The binder covers a surface built from helices, strands and loops on a PPOX class F420-dependent oxidoreductase from Chloroflexota, possibly shown here as a single domain. The binder is a nanobody, numbered sequentially rather than by an antibody scheme. All structures and binding outcomes here are computed, not measured.

Target: MSGSPKPFVGLERQEYMSLTTFRKTGVPVSTPVWFAQAENRLYVLTDKKSGKVKRIRNNSAVTVAPCTSSGKLLGSAVEAQVRILPPEEESAAVRALNKKYSWKKKVFELMLVLQRSKRQNIYLEIVER

Starting nanobody: QVQLQESGGGLVQAGGSLRLSCAASGSISSISLTGWYRQAPGKQRELLASILSTGTTSYADSVKDRFTISRDNAKNTVYLQINSLKPEDTAVYYCNSLHLLPDYNPRDYWGQGTQVTVSS

Co-folded model of the target and the binder:
Amino acid sequence: MSGSPKPFVGLERQEYMSLTTFRKTGVPVSTPVWFAQAENRLYVLTDKKSGKVKRIRNNSAVTVAPCTSSGKLLGSAVEAQVRILPPEEESAAVRALNKKYSWKKKVFELMLVLQRSKRQNIYLEIVER
Amino acid sequence: QVQLQESGGGLVQAGGSLRLSCAASGSISSISLTGWYRQAPGKQRELLASILSTGTTSYADSVKDRFTISRDNAKNTVYLQINSLKPEDTAVYYCNSLHLLPDYNPRDYWGQGTQVTVSS
């Protein structure tokens, strides 16, 4: 049993984090994402068909770092492991993201409906590695 | 990247009008929500009006009879017409645009703000 302190201390009070995923070749791809922290876990809402999810299915090792909405890094990267949450395990992620982003998340979801989006939302769970 | 530039602020007498502009450039998505906000010194930033790229608008109750938000798709510009101005409308006015871009979660971008000062 590894009870570590809150491993993502550099992400407190941050609206975005840079999530780095890796191509099969090892080439990193970094993207600013919304995230919410609950205890020692991070939750991310993303598109099932996105490139980051494809890369995660091949390699679940990632890094996270605080950043601006434009991706300018604000702190050090932390190595982490990601899991794609099955629908029956999404409730904690949904609650954490709704609490943090509140009306912005509701508007974003409305925009997806208005676009008649083929996007399928999924939730990622990220823990320190 | 999306960059937003506000313009059209200035000093105006009570009862007057201004038209604020929020011009967008960069990697502009087909679906976005652009909002106008204001912040007076010592106060929290307040959402005034918003417009979806599809044209749907929404207004805060405090301004809905005096302010009008509109969009010019050809210029990638969102306007806020502010009429019947009162001294309490004095603030820095900001635009924010929430974009639905490929391959990542939603991102929002802020302009630098434009000052509106209403003298009595």
């Amino acid at each position: 049993m590894s009870g570590s302190p809150k491993p993502f201390v550099g992400l407190e009070r941050q609206e975005y984090m840079s999530l780095t995923t890796f191509r099969k070749t090892g080439v990193p791809v970094s993207t600013p994402v919304w995230f919410a922290q609950a205890e020692n876990r991070l939750y991310v809402l993303t598109d099932k068909k996105s490139g980051k999810v494809k890369r995660i299915r091949n390699n679940s090792a990632v890094t996270v770092a605080p950043c601006t909405s434009s991706g300018k890094l604000l702190g050090s990267a932390v190595e982490a492991q990601v899991r794609i949450l099955p629908p029956e395990e999404e409730s904690a992620a949904v609650r954490a993201l709704n609490k943090k982003y509140s009306w912005k998340k509701k508007v974003f979801e409305l925009m997806l409906v208005l676009q008649r989006s083929k996007r399928q939302n999924i939730y990622l769970e990220i823990v320190e590695r | 990247q999306v960059q937003l530039q506000e313009s059209g602020g200035g000093l105006v007498q009570a009862g007057g009008s201004l038209r604020l502009s929020c011009a967008a450039s960069g990697s502009i998505s087909s679906i976005s929500l652009t909002g106008w906000y204001r912040q007076a010194p010592g106060k929290q930033r307040e959402l005034l009006a918003s417009i979806l790229s599809t044209g749907t608008t929404s207004y805060a109750d405090s301004v809905k009879d005096r302010f009008t938000i509109s969009r010019d798709n050809a210029k990638n510009t969102v306007y806020l017409q502010i009429n019947s101005l009162k001294p309490e409308d004095t603030a820095v006015y900001y635009c924010n645009s929430l974009h639905l871009l490929p391959d990542y979660n939603p991102r929002d971008y802020w302009g630098q703000g434009t000052q509106v000062t209403v003298s009595s």

Each variant makes swaps in the binder and is compared with the parent, the best design so far.

Q: In CDR1, the binder's Ser32 grazes the target's Met111. In CDR3, His99 does likewise, and Asp103's backbone hydrogen-bonds to the target's Lys52. Would you expect S32I+H99Q+D103H to destabilise the complex?

A: No, it is likely stabilised, and this variant becomes the parent. Ile32 packs against the target's Phe108 and Met111, His103 hydrogen-bonds to its Asp47, and Gln99 makes no lasting contact. The binder also shifts, so no single swap can take the credit.

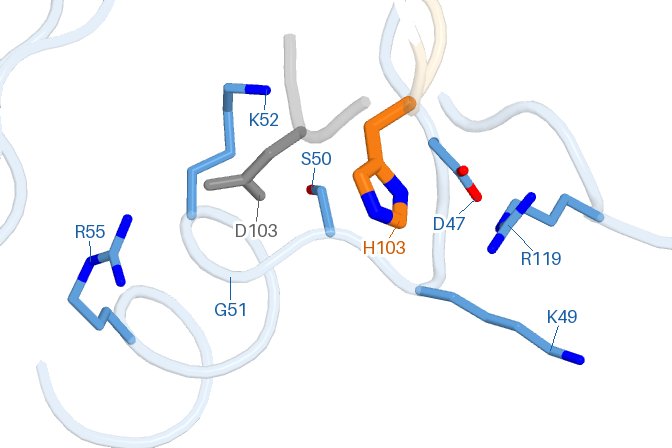
D103H near the target's Asp47, Ser50 and Lys52, with the old side chain gray, the new one orange and target residues blue. The close-ups each come from a single predicted structure, whose polar contacts are dashed; the discussion ignores those that don't recur across predictions.

Q: The binder's Leu52, in CDR2, rests on the target's helical Val107 and Met111. Is predicted binding diminished in the L52F variant?

A: Yes, greatly. No reliable binding arrangement emerges, perhaps because a rigid ring fits poorly against this helix.

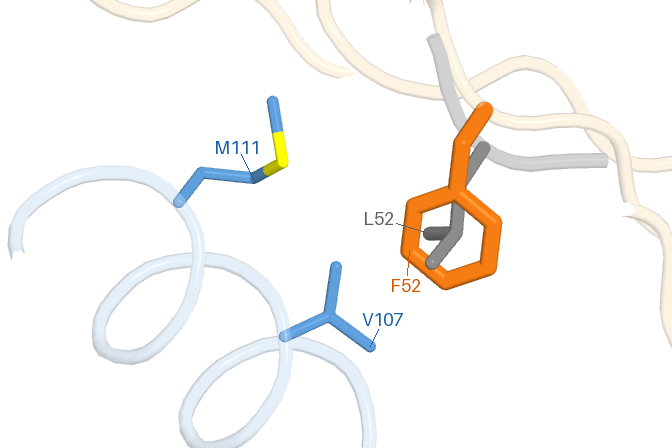
L52F beside the target's Val107 and Met111.

Q: In CDR3, Leu100 touches the target's Phe108, Met111 and Leu112, Tyr104 its Leu45, Asp47 and neighbours, and Pro106 its Trp34 and Phe108. Is L100I+Y104S+P106S harmful or helpful to the modelled complex?

A: Very harmful. The binder's placement becomes uncertain. The serines remove nonpolar surface, but the three effects cannot be separated.

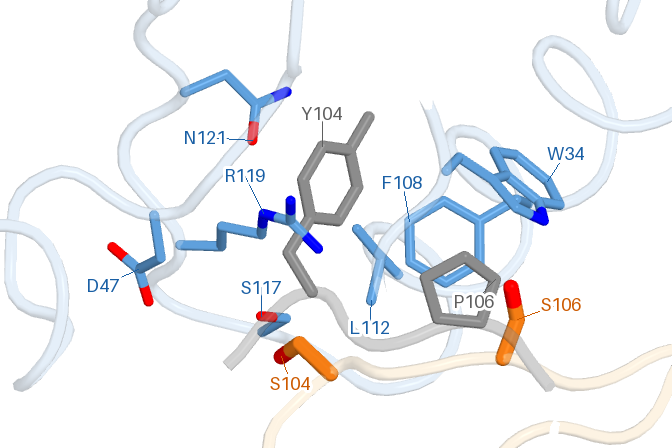
Y104S+P106S near the target's Trp34, Asp47 and Phe108.

Q: The binder's His103 hydrogen-bonds to the target's Asp47 and touches its Ser50. Would you expect H103N to destabilise the complex?

A: Yes, it is likely destabilised. Asn103 keeps only the serine contact, and the binder's Tyr104 leaves the target's Asn121. These losses may contribute, without showing that either contact is essential.

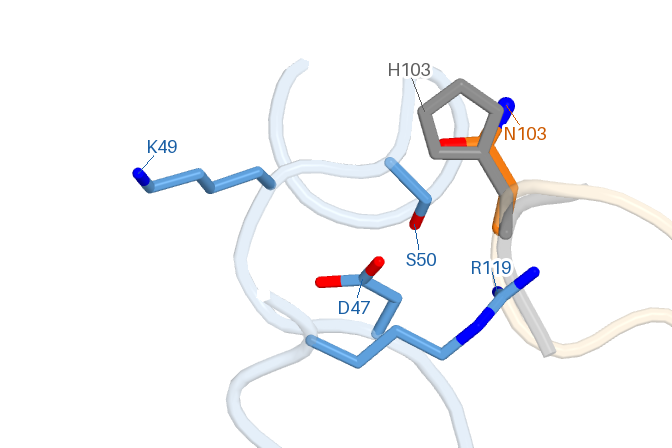
H103N near the target's Asp47, Lys49 and Ser50.

Q: The binder's Pro106 lies against the target's Trp34 and Phe108, with a backbone hydrogen bond to its Tyr16. Is predicted binding diminished in the P106M variant?

A: No, it is about the same, and the parent stays. Met106 loses the hydrogen bond but touches both rings, suggesting that another nonpolar side chain can serve here.

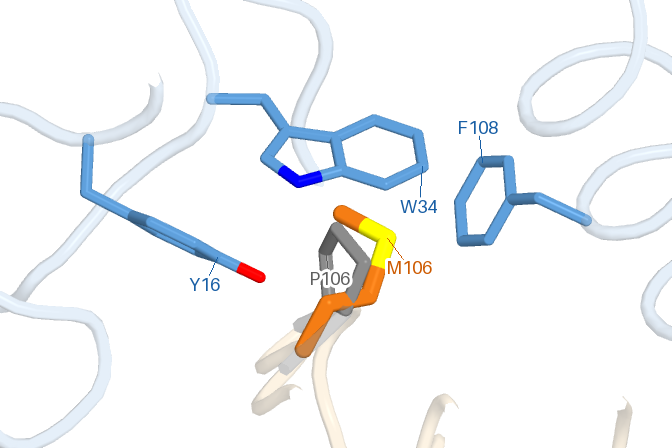
P106M beside the target's Tyr16, Trp34 and Phe108.

Q: In CDR3, Leu98 touches the target's Trp34, His103 bonds to its Asp47, and Arg107 bonds to the backbone of its Pro32 and Ser69. Is L98I+H103Q+R107H harmful or helpful to the modelled complex?

A: Very harmful, leaving no dependable model of the interface. Histidine may lack arginine's reach, though any of the swaps could be responsible.

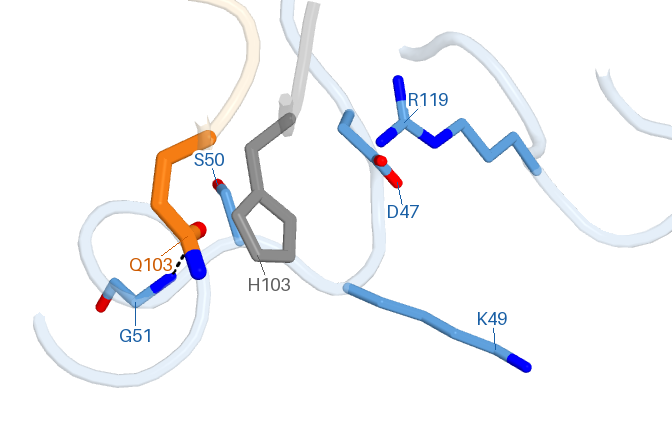
H103Q near the target's Asp47, Ser50 and Arg119.

Q: The binder's Ile32 sits against the target's Phe108 and Met111. Would you expect I32L to destabilise the complex?

A: Yes, it is likely destabilised. Leu32 holds no consistent contact, and neighbouring Leu33 leaves the target's Val107. The two side chains are isomers, so shape probably matters.

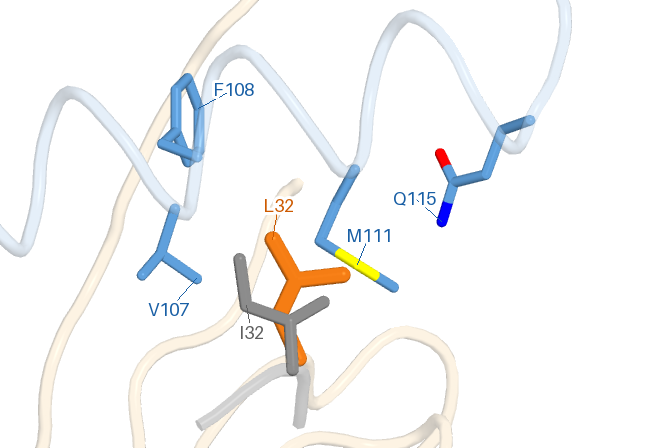
I32L near the target's Val107, Phe108 and Met111.

Q: The binder's His103 bonds to the target's Asp47, Tyr104 spreads over its Leu45, Thr46 and Phe108, and Pro106 meets its Trp34. Is predicted binding diminished in the H103D+Y104L+P106L variant?

A: Yes, sharply, and the binder finds no convincing position. Asp103 might be repelled by the target's Asp47, but nothing isolates that effect.

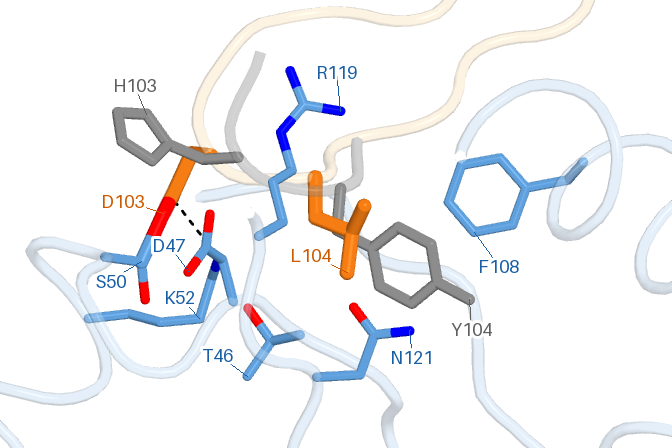
H103D+Y104L near the target's Thr46, Asp47 and Phe108.

Q: The binder's Ile32 covers part of the target's Phe108 and Met111. Is I32F harmful or helpful to the modelled complex?

A: Harmful, and the docking becomes uncertain. With leucine also faring worse, the site seems to prefer isoleucine's compact, branched shape.

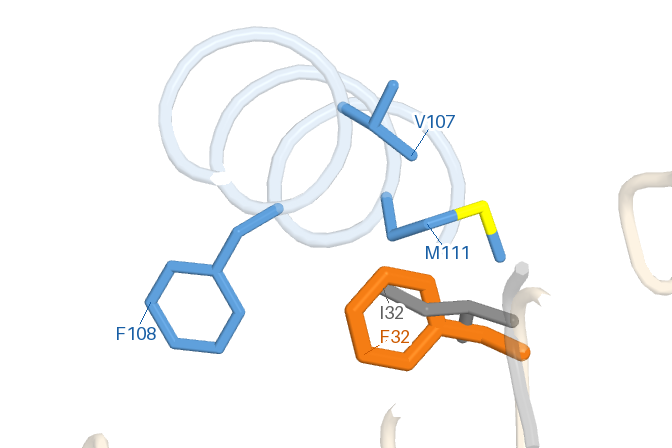
I32F near the target's Val107, Phe108 and Met111.

Q: The binder's Asp108, in CDR3, forms a salt bridge with the target's Lys104 and hydrogen bonds with its Tyr16 and Ser69. Would you expect D108F to destabilise the complex?

A: Yes, it is likely much less stable, with no trustworthy placement. Phenylalanine adds bulk and supplies neither charge nor side-chain hydrogen bonds, which probably explains the loss.

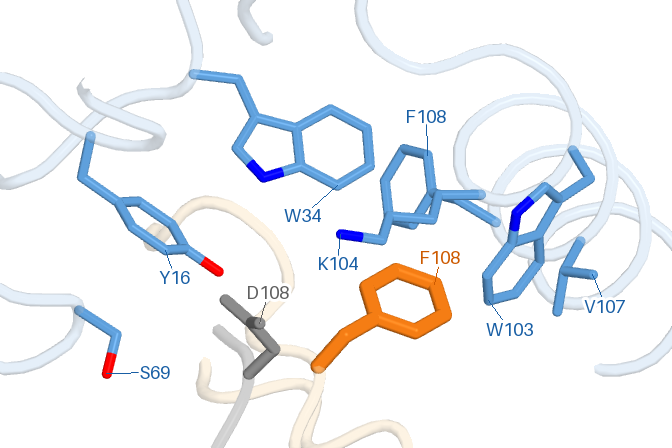
D108F near the target's Tyr16, Ser69 and Lys104.

Q: The binder's Pro106 contacts the target's Trp34 and Phe108 rings. Is predicted binding diminished in the P106D variant?

A: Yes, diminished. Asp106 gains a salt bridge to the target's Arg119 but leaves Trp34, and the binder's Tyr104 loses some packing. A charge seems less suited to this aromatic patch than proline or methionine.

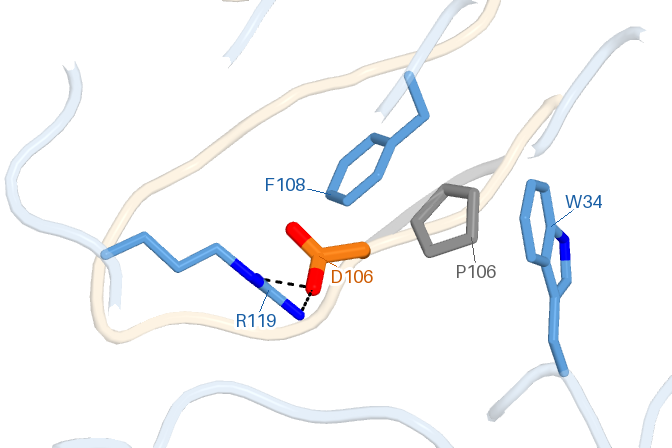
P106D near the target's Trp34, Phe108 and Arg119.

Q: The binder's Thr54, in CDR2, only brushes the target's Met111. Is T54V harmful or helpful to the modelled complex?

A: Neither; it is roughly neutral and is not kept. Val54 is just as peripheral, so replacing a hydroxyl with a methyl probably changes little.

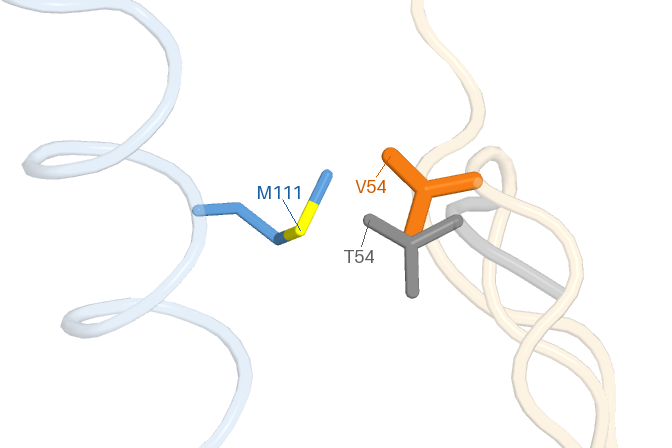
T54V beside the target's Met111.

Q: The binder's Tyr104 touches the target's Leu45, Thr46, Asp47, Phe108, Leu112 and Asn121, and hydrogen-bonds to its Glu109. Would you expect Y104N to destabilise the complex?

A: No, it is likely stabilised, and this variant becomes the parent. Asn104 gives up those contacts for a backbone hydrogen bond to the target's Arg119. Neighbouring Asn105 gains bonds to the backbone of the target's Trp34 and Leu45, so removing the ring may let CDR3 settle better.

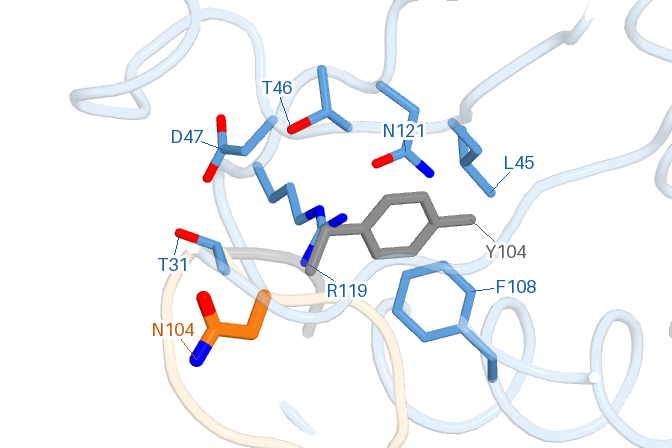
Y104N near the target's Leu45, Asp47, Phe108 and Arg119.

Q: The binder's Leu52 now leans on the target's Val107. Is predicted binding diminished in the L52Y variant?

A: Yes, greatly. Tyr52 still touches Val107, but CDR3 loses contacts with the target's Trp34 and Tyr16. As with phenylalanine, the ring may keep the binder from seating well.

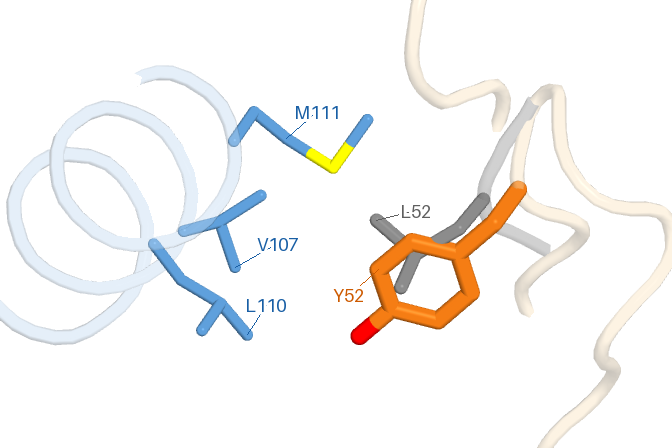
L52Y near the target's Val107, Leu110 and Met111.

Q: The binder's Asn105 touches the target's Trp34 and hydrogen-bonds to the backbone there and at Leu45. Is N105S harmful or helpful to the modelled complex?

A: Very helpful, and this variant becomes the parent. Ser105 keeps the Leu45 bond and adds bonds to the target's Thr46 and Lys52, while the binder's Leu98 regains contact with Trp34. A short hydroxyl side chain probably fits more closely against this strand.

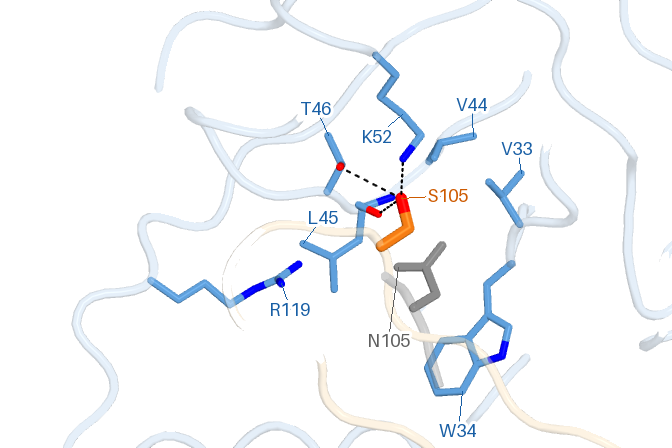
N105S near the target's Trp34, Leu45, Thr46 and Lys52.

Q: The binder's His103 hydrogen-bonds to the target's Asp47 and now touches its Lys49. Would you expect H103T to destabilise the complex?

A: No, stability likely stays about the same, and the parent stands. Thr103 only skims the target, so the Asp47 bond appears dispensable in this parent. The contacts do not explain why asparagine fared worse earlier.

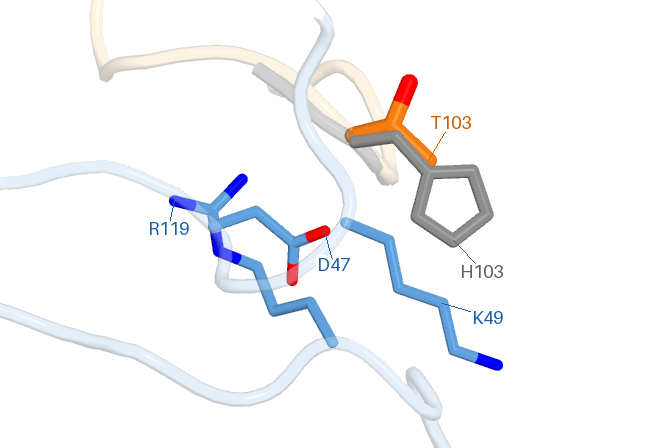
H103T near the target's Asp47, Lys49 and Arg119.

Q: In CDR3, His103 bonds to the target's Asp47, Asn104's backbone bonds to its Arg119, and Pro106 meets its Trp34, Leu45 and Phe108. Is predicted binding diminished in the H103D+N104G+P106L variant?

A: Yes, markedly. Asp103's backbone bonds to the target's Lys52, Gly104 keeps the Arg119 bond, and Leu106 touches both rings. However, the binder's Leu98 and Leu100 lose some helix contacts. The loop may sit differently, though no single swap can be blamed.

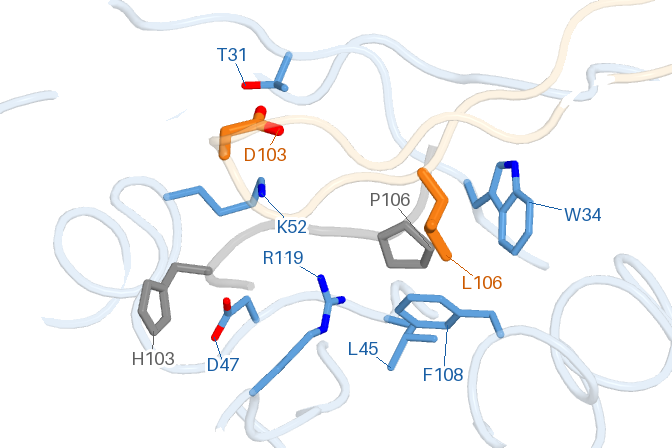
H103D+P106L near the target's Trp34, Asp47, Lys52 and Phe108.

Q: The binder's Leu100 lies on the target's Phe108, Met111 and Leu112, Ser105 bonds to its Leu45, Thr46 and Lys52, and Asp108 pairs with its Lys104. Is L100Y+S105Y+D108M harmful or helpful to the modelled complex?

A: Very harmful, with no credible arrangement of the pair. Crowding by the tyrosines and loss of the salt bridge are both plausible causes.

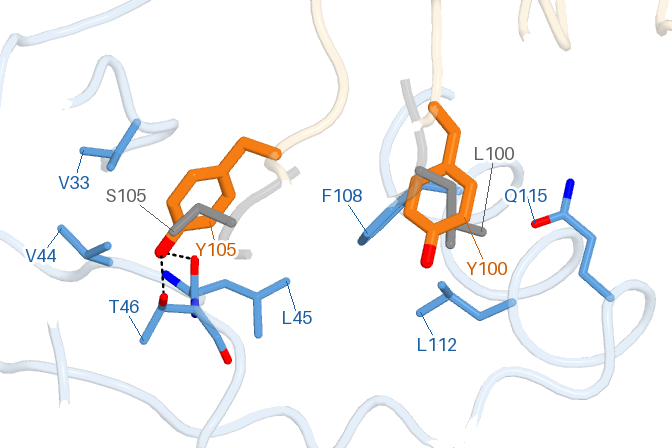
L100Y+S105Y near the target's Leu45, Thr46, Phe108 and Leu112.

The best design carries S32I+H99Q+D103H+Y104N+N105S. It is predicted to bind far better than the start, through a confidently modelled interface.

Final nanobody: QVQLQESGGGLVQAGGSLRLSCAASGSISSIILTGWYRQAPGKQRELLASILSTGTTSYADSVKDRFTISRDNAKNTVYLQINSLKPEDTAVYYCNSLQLLPHNSPRDYWGQGTQVTVSS

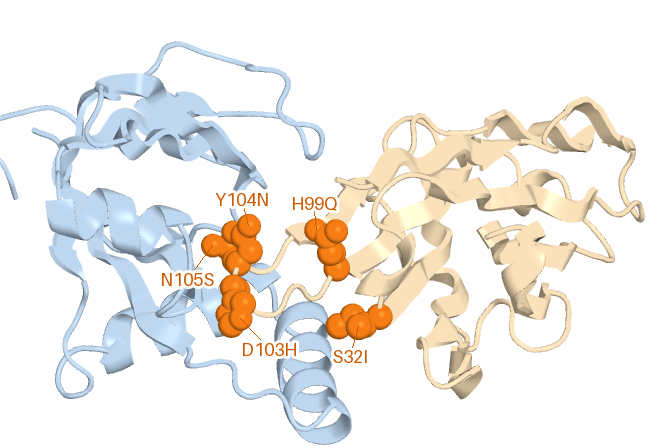
The final complex, with the target pale blue, the binder pale orange and side chains that differ from the start as orange spheres.

The predictions favor aliphatic side chains against the target's Val107, Phe108, Met111 and Leu112. Isoleucine suits binder position 32 and leucine suits 52, while Leu33, Leu98 and Leu100, never swapped alone, extend the nonpolar contact. Proline or methionine at binder position 106 suits the target's Trp34 and Phe108.

The polar contacts centre on CDR3. The predictions favor serine at 105 against the target's Leu45 backbone, Thr46 and Lys52, asparagine over tyrosine at 104, and aspartate at 108 facing the target's Lys104 and Tyr16. Histidine or threonine serves at 103. They disfavor aromatic rings at binder positions 32, 52 and 108, leucine at 32, aspartate at 106 and, in the parent tested, asparagine at 103.